The target was an HMA domain-containing protein from Acidobacteriaceae.

Target sequence: MFRRKFLQLATLASAGALAPMDALATVKTATYHVKGFSCITCATGLDTMLAKEKGIQSSKSTYPEGLVKVAYDPKQTNERSIVAFITDLGFTVDSNPA

Starting nanobody, numbered sequentially along the chain: EVQLVESGGGLVQAGESLRLSCAASGSIASYSSAGWYRQPPGKQREGVAAINIFGGTEYAESVKGRFAISKANAKNTVYLQMNSLRPEDTAVYYCKVRERGVDYWGQGTQVTVSS

The two are predicted to dock like this:
């Protein structure tokens, strides 16, 4: 029943319009203990900068504890790149989650 | 081409204060982090203080409560206020600035603390 309607509406489905959306659904999370959180805006600032990075879906940084939780797409980025980015902003990352 | 020039070093007695300055010249991006390092006589260079792009700070345990790092972005200058100086603080002090993954180092300034 549904296949019949799909075939009628999407003759040849213009297959070029179909993307493998399932490959973009994968999300991993990582948690880091980060030093350098001595300002109120450190947490908000770090989250803002992380949100601009490719492969980062979300982050939550907690002041003053320096707990940084990051949700990312492992096909676009990895923990090594995330830690390098945080370090490049002048923070120190104490833990290296697997 | 970023050039860093440290100043403010010298000879002081234990318990006194010094303020180091590190002025950047040439072109510099607005997103810089910075730090101070020191090399005591006969020892490896060690981290002293760091300031991140948002102004958050970190200190070596041996200087916490005595040293304060700050920066004046409008002047492209990083400072290290050093209070209650001790003979073990004797070292060549270097500033470092990081911009877009590249580290720039100053030439160093001597700080000598006599008892």
């Amino acid at each position: 029943m549904f296949r019949r309607k799909f075939l009628q509406l999407a003759t040849l489905a213009s297959a070029g319009a179909l993307a493998p959306m399932d490959a973009l659904a994968t999300v991993k999370t990582a948690t880091y203990h980060v030093k350098g959180f001595s300002c109120i805006t450190c947490a908000t600032g770090l989250d803002t900068m992380l949100a601009k990075e490719k492969g980062i879906q979300s982050s939550k940084s907690t002041y003053p504890e320096g707990l940084v939780k990051v949700a990312y797409d492992p096909k676009q980025t990895n923990e090594r790149s995330i830690v390098a980015f945080i370090t490049d902003l002048g923070f120190t990352v104490d833990s290296n989650p697997a | 081409e970023v050039q860093l020039v440290e100043s403010g070093g010298g000879l002081v007695q234990a318990g006194e204060s010094l303020r180091l300055s590190c002025a950047a010249s040439g072109s510099i991006a607005s997103y810089s982090s910075a730090g101070w390092y020191r090399q005591p006589p006969g020892k490896q260079r060690e981290g002293v203080a760091a300031i991140n792009i948002f102004g958050g700070t970190e200190y070596a345990e041996s200087v916490k409560g005595r040293f304060a790092i700050s920066k004046a972005n409008a002047k492209n200058t990083v400072y290290l206020q050093m209070n209650s100086l001790r003979p073990e603080d004797t070292a060549v002090y270097y500033c470092k600035v990081r911009e877009r993954g590249v580290d720039y180092w100053g030439q160093g300034t001597q700080v000598t603390v006599s008892s």

All structures and binding effects were computed rather than measured.

## Variant 1: E58K+R98G

For the E58K+R98G variant, binding was predicted to be far worse than for the starting template. In the template, binder E58 in CDR2 lay against target K35 and hydrogen-bonded to target T92, while binder R98 in CDR3 rested on target D88. The variant could not be placed reliably. Repulsion between lysines and loss of the arginine were both plausible causes.

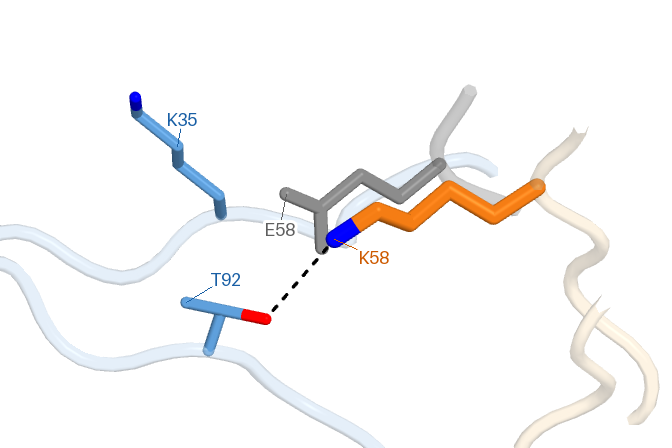
E58K is shown with target K35 and T92, with the old side chain gray, the new one orange and target residues blue. Dashes in these pictures mark polar contacts in a single prediction; the text follows the consensus of the predictions, so the two can differ.

## Variant 2: A50L+T57D

Carrying A50L+T57D, the modelled complex appeared more stable, and this variant became the template. In CDR2, leucine 50 just reached target T92, whereas alanine had made no steady contact. Aspartate 57 kept both of threonine's hydrogen bonds to target S38, although binder F54 lost its packing against target C42. Fuller surface coverage or a charged hydrogen-bond acceptor may have helped, but the mutations were not tested separately.

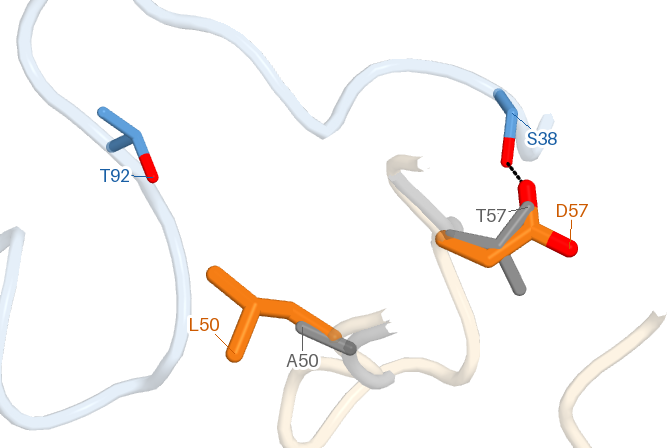
T57D and A50L are shown with target S38 and T92.

## Variant 3: E99R

In this binder, E99R did not appreciably alter predicted binding and was not kept. Neither side chain at this CDR3 position made steady contact, which probably explained why a charge reversal was tolerated. Elsewhere, packing against target G90 and C42 was gained and a hydrogen bond to target D88 was lost.

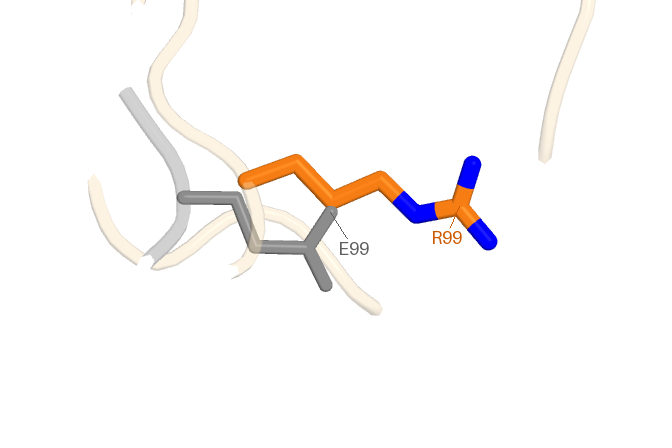
E99R is shown, with no target residue close enough to draw.

## Variant 4: G101R

With G101R, engagement with the target was expected to be enhanced, and the mutation entered the template. Glycine at this CDR3 position had offered only a backbone hydrogen bond to target D88. Arginine kept that bond and also packed against the aspartate, suggesting that a long, positive side chain suited this acidic spot.

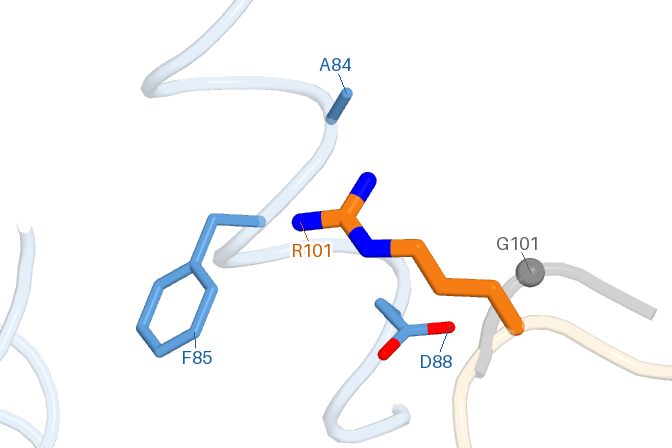
G101R is shown with target A84, F85 and D88.

## Variant 5: G55I

For the G55I variant, computed binding was far worse than for the template. Binder G55 in CDR2 had only grazed target S38 and C39, yet with isoleucine no dependable binding arrangement emerged. The loop may have needed glycine's small size or its access to unusual backbone angles.

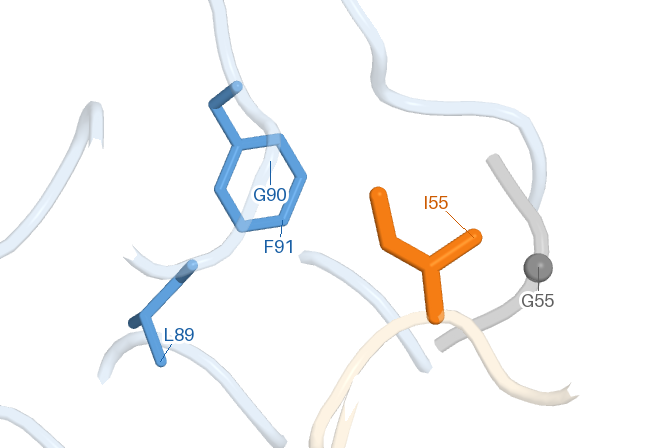
G55I is shown with target L89, G90 and F91.

## Variant 6: E99R

Carrying E99R, now alongside binder R101, the modelled complex appeared about as stable as the template, which was retained. Position 99 again made no steady contact. Binder S32 gained a hydrogen bond to the backbone of target D88, and binder L50 settled against target G90, without evident benefit.

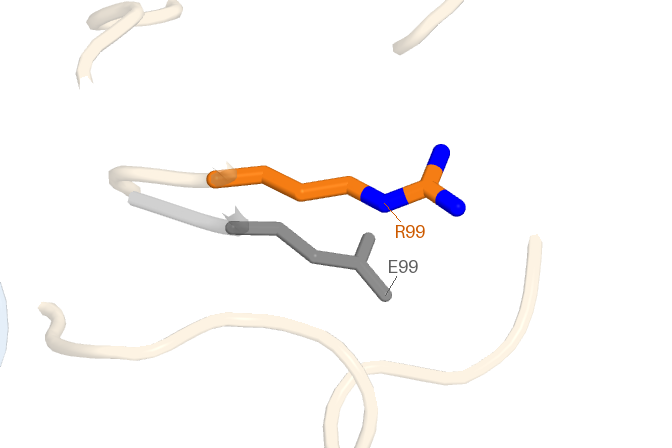
E99R is shown, with no target residue within drawing range.

## Variant 7: S33G+R98N+E99R+D103E

In this binder, S33G+R98N+E99R+D103E boosted predicted binding, and all four mutations joined the template. In CDR1, serine 33 had only brushed target residues 88–90, whereas glycine formed a backbone-to-backbone hydrogen bond with target D88. Asparagine 98 replaced arginine's salt bridge to that aspartate with a hydrogen bond to its backbone, and binder R101 gained a salt bridge to target E53.

Smaller side chains may have let the loops fit the target's main chain more closely. Binder R99 scarcely reached target D88 and binder E103 made no steady contact, but no single mutation could be credited.

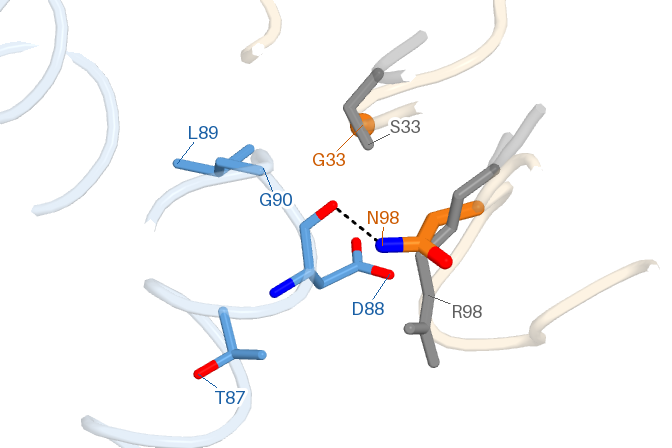
S33G and R98N are shown with target T87, D88, L89 and G90.

## Variant 8: G33S+L50A+N98S+R101G

With G33S+L50A+N98S+R101G, engagement was expected to be severely impaired relative to the template. Both serines hydrogen-bonded to target D88, but the backbone pairing at binder position 33 and the packing at 98 were gone. Glycine 101 gave up the salt bridge to target E53, and alanine 50 no longer reached target T92. These losses probably added up.

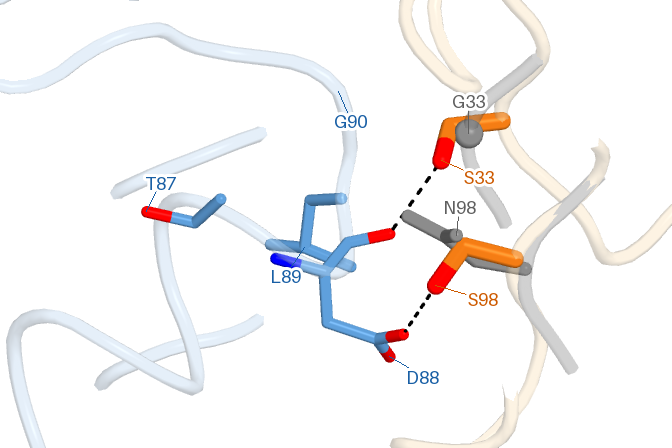
G33S and N98S are shown with target T87, D88, L89 and G90.

## Variant 9: I51N+I53M

For the I51N+I53M variant, predicted binding was worse than for the template. In CDR2, methionine 53 kept the backbone bond to target L89 but shifted its packing from that leucine to target M49. Binder position 51 still only skimmed target G90, while binder G33 lost its bond to target D88. Isoleucine 51 often faces a nanobody's core, so a polar replacement may have unsettled the loops.

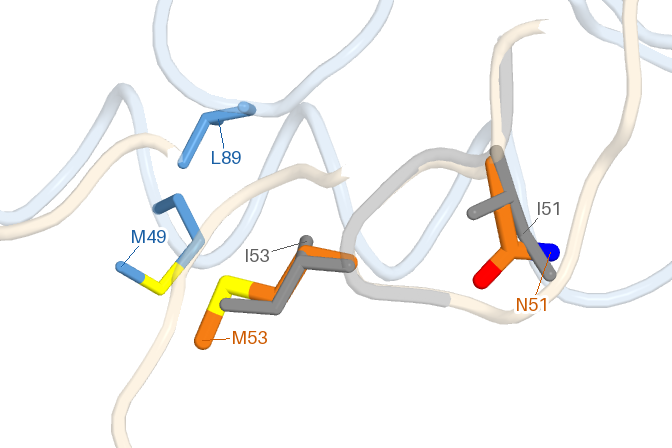
I53M and I51N are shown with target M49 and L89.

## Variant 10: G33Y+F54L

Carrying G33Y+F54L, the modelled complex appeared much less stable than the template. Tyrosine 33 lay across target residues 88–90 but lacked glycine's backbone bond. Binder N98 also lost its packing and binder R101 its salt bridge, suggesting that the ring had displaced CDR3. Leucine 54 in CDR2 touched the same target residues as phenylalanine (C42, G45, L46, M49 and F91), though it may have fitted them less well.

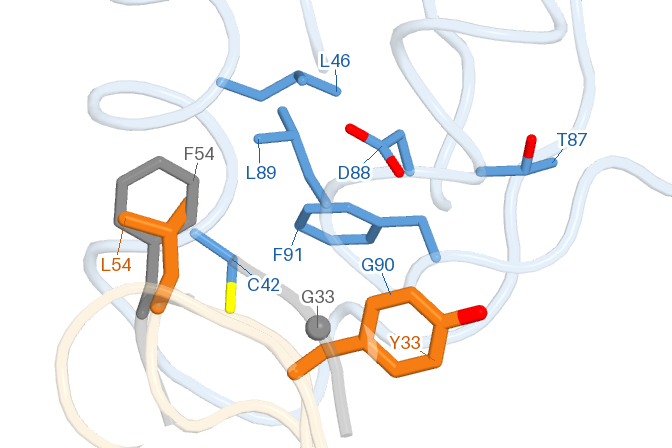
F54L and G33Y are shown with target C42, L46 and residues 87–91.

## Variant 11: N98A

In this binder, N98A reduced predicted binding relative to the template. Alanine still rested against target D88 but could not reproduce asparagine's hydrogen bond to its backbone, and binder R101 stopped packing on that aspartate. This single mutation suggested that the amide both anchored CDR3 and helped position the arginine.

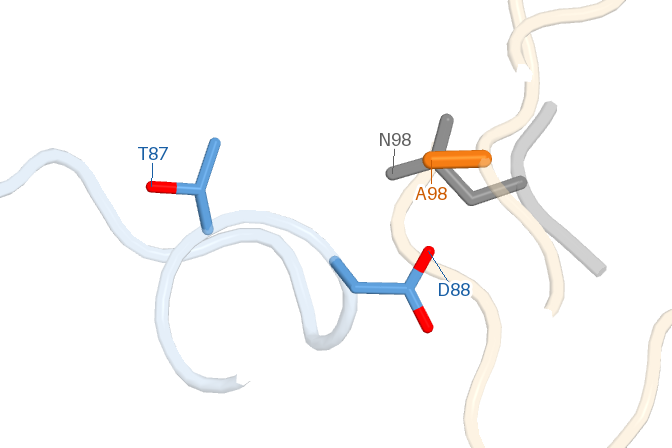
N98A is shown with target T87 and D88.

## Variant 12: L50N+F54L

With L50N+F54L, engagement was expected to be weaker than the template's. Asparagine 50 kept the faint contacts with target G90 and T92. Leucine 54 lost its packing against target L46, although binder I53 picked up target M49. The smaller side chain at 54 may have filled the hydrophobic patch less completely, but the polar change at 50 could also have contributed.

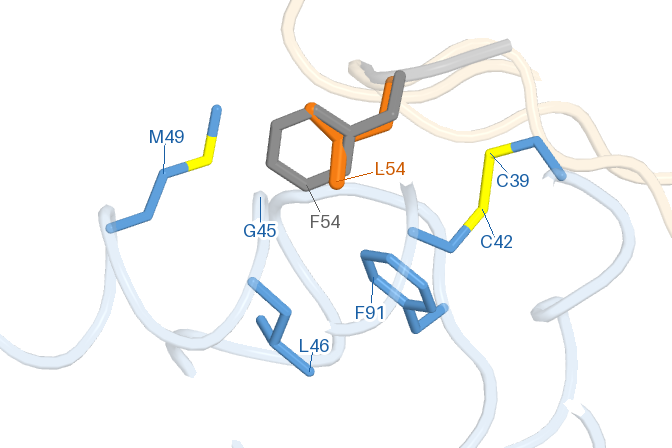
F54L is shown with target C39, C42, G45, L46, M49 and F91.

## Variant 13: L50A+D57T+N98R+R101G

For the L50A+D57T+N98R+R101G variant, computed binding was worse than for the template. All four positions had reverted to their starting residues. Threonine 57 kept the bonds to target S38, alanine 50 fell out of contact, and glycine 101 retained only its backbone bond. Arginine 98 lay against target T87 and formed a salt bridge with target D88 in place of asparagine's hydrogen bond, apparently without offsetting the losses.

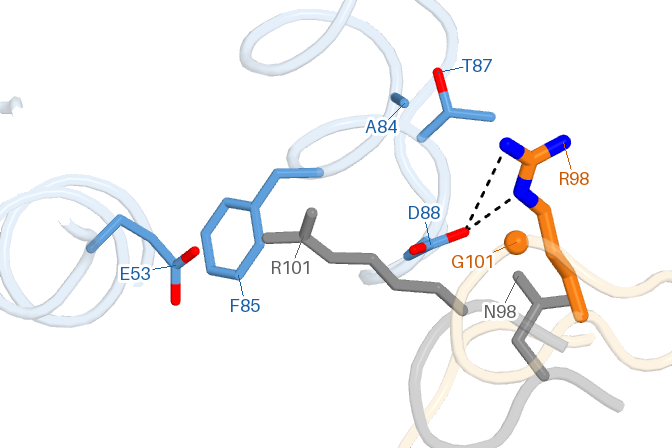
N98R and R101G are shown with target E53, A84, F85, T87 and D88.

## Variant 14: N52A+E58L+R101T+V102R

Carrying N52A+E58L+R101T+V102R, the complex was predicted to be far less stable than the template, and its geometry was uncertain. Binder N52 in CDR2 had hydrogen-bonded to the backbone of target G36 and nestled against target G90 and F91. The mutations removed that amide, the carboxylate beside target K35 and T92, and the charge paired with target E53. Binder V102 had been only marginally in contact, but blame could not be apportioned.

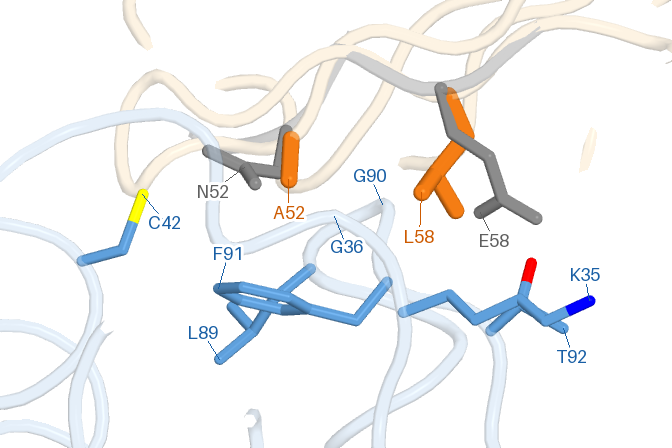
E58L and N52A are laid onto the template's pose, with target K35, G36, C42 and residues 89–92.

## Variant 15: S32N+F54Y+R100A+R101K

In this binder, S32N+F54Y+R100A+R101K reduced predicted binding relative to the template. Tyrosine 54 gained a hydrogen bond to the backbone of target G45 but lost packing against target C42 and L46, perhaps because the hydroxyl shifted the ring. Asparagine 32 in CDR1 lacked serine's bond to the backbone of target D88. Lysine 101 reached target F85 but made no salt bridge to target E53, and binder position 100 stayed peripheral.

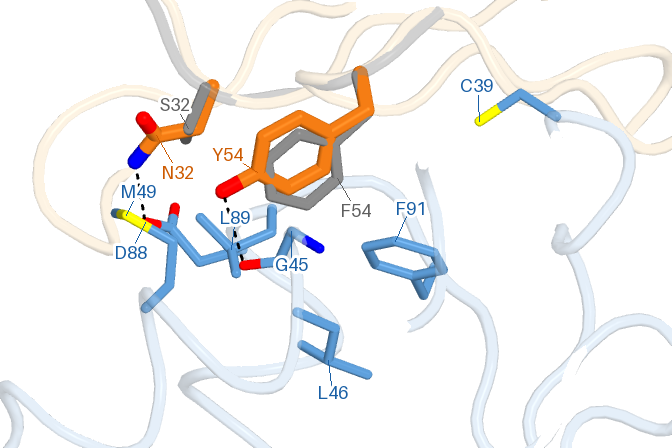
F54Y and S32N are shown with target residues including G45, M49, D88 and L89.

## Variant 16: G56V+E58L

With G56V+E58L, engagement was expected to fall far below the template's, and no trustworthy placement was found. Binder G56 in CDR2 had lightly touched target G36, S38, C39 and C42, where valine may not have fitted. Leucine 58 could neither reproduce glutamate's hydrogen bond to target T92 nor complement the charge of target K35.

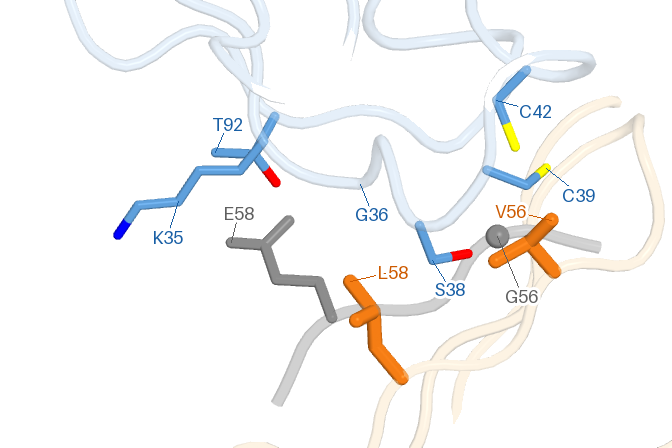
G56V and E58L are shown with target K35, G36, S38, C39, C42 and T92.

## Variant 17: S32Y+R101G

For the S32Y+R101G variant, predicted binding was about the same, and the template was retained. Tyrosine 32 exchanged serine's hydrogen bonds to target D88 for packing. Glycine 101 lost arginine's packing and salt bridge, while binder R100 gained a backbone hydrogen bond to target D88. The new contacts may have compensated, so arginine 101 was not indispensable.

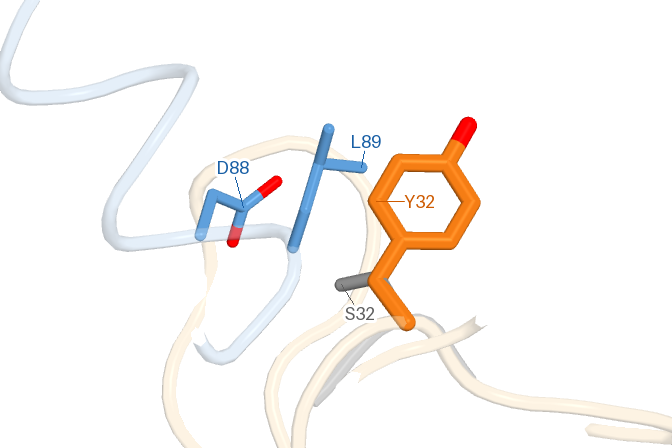
S32Y is shown with target D88 and L89.

## Variant 18: I51S+F54Y

Carrying I51S+F54Y, the modelled complex appeared far less stable than the template. Tyrosine 54 again traded packing against target C42 and L46 for a bond to target G45. Serine 51 kept a glancing contact with target G90, but binder G33 lost its backbone bond, as in variant 9. That recurrence suggested a supporting role for isoleucine 51.

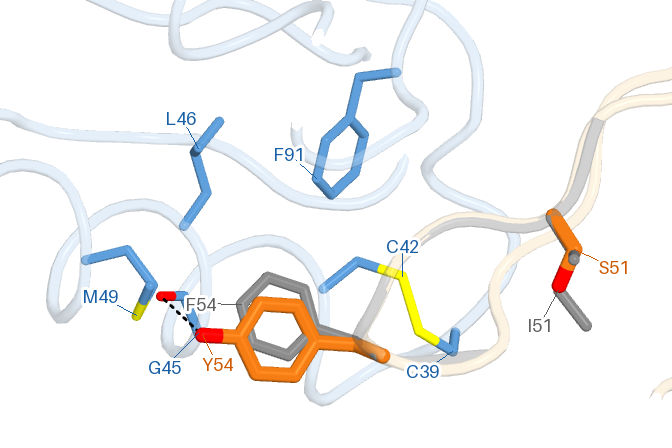
F54Y and I51S are shown with target C39, C42, G45, L46, M49 and F91.

## What the predictions favored

The best design was variant 7, which carried S33G+A50L+T57D+R98N+E99R+G101R+D103E. It was predicted to bind far better than the starting nanobody, and its interface was modelled with confidence.

Final sequence: EVQLVESGGGLVQAGESLRLSCAASGSIASYSGAGWYRQPPGKQREGVALINIFGGDEYAESVKGRFAISKANAKNTVYLQMNSLRPEDTAVYYCKVNRRRVEYWGQGTQVTVSS

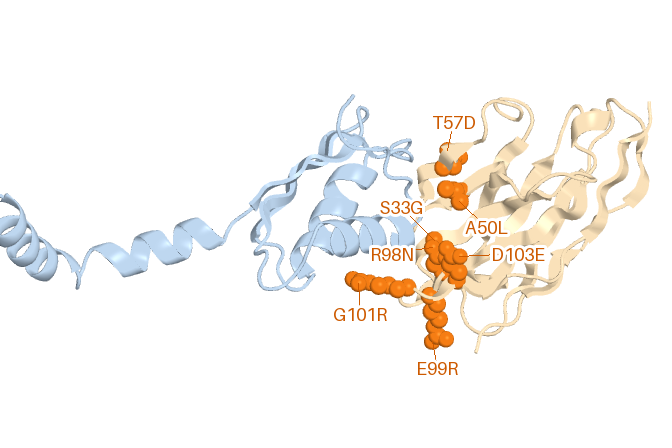
The final complex is shown with the target pale blue, the binder pale orange and side chains that differ from the start as orange spheres.

In CDR2, the predictions favored phenylalanine 54 on the hydrophobic patch around target L46, M49 and F91, with isoleucine 53 against target L89. Polar binder residues flanked this patch: N52 bonded to target G36, D57 to target S38 and E58 to target T92. Leucine 50 and aspartate 57 were favored as a pair.

Around target D88, the predictions favored hydrogen bonds to the main chain from binder glycine 33 and asparagine 98. Arginine 101 added packing and a salt bridge to target E53, although glycine served there when tyrosine replaced serine 32. Binder position 99 accepted either charge.

The clearest changes to avoid were a bulky replacement for binder G55 and loss of the amide at 98. Combined mutations also argued, less directly, against enlarging binder G33 or G56, making I51 polar, replacing F54 with leucine or tyrosine, and removing the acid at 58.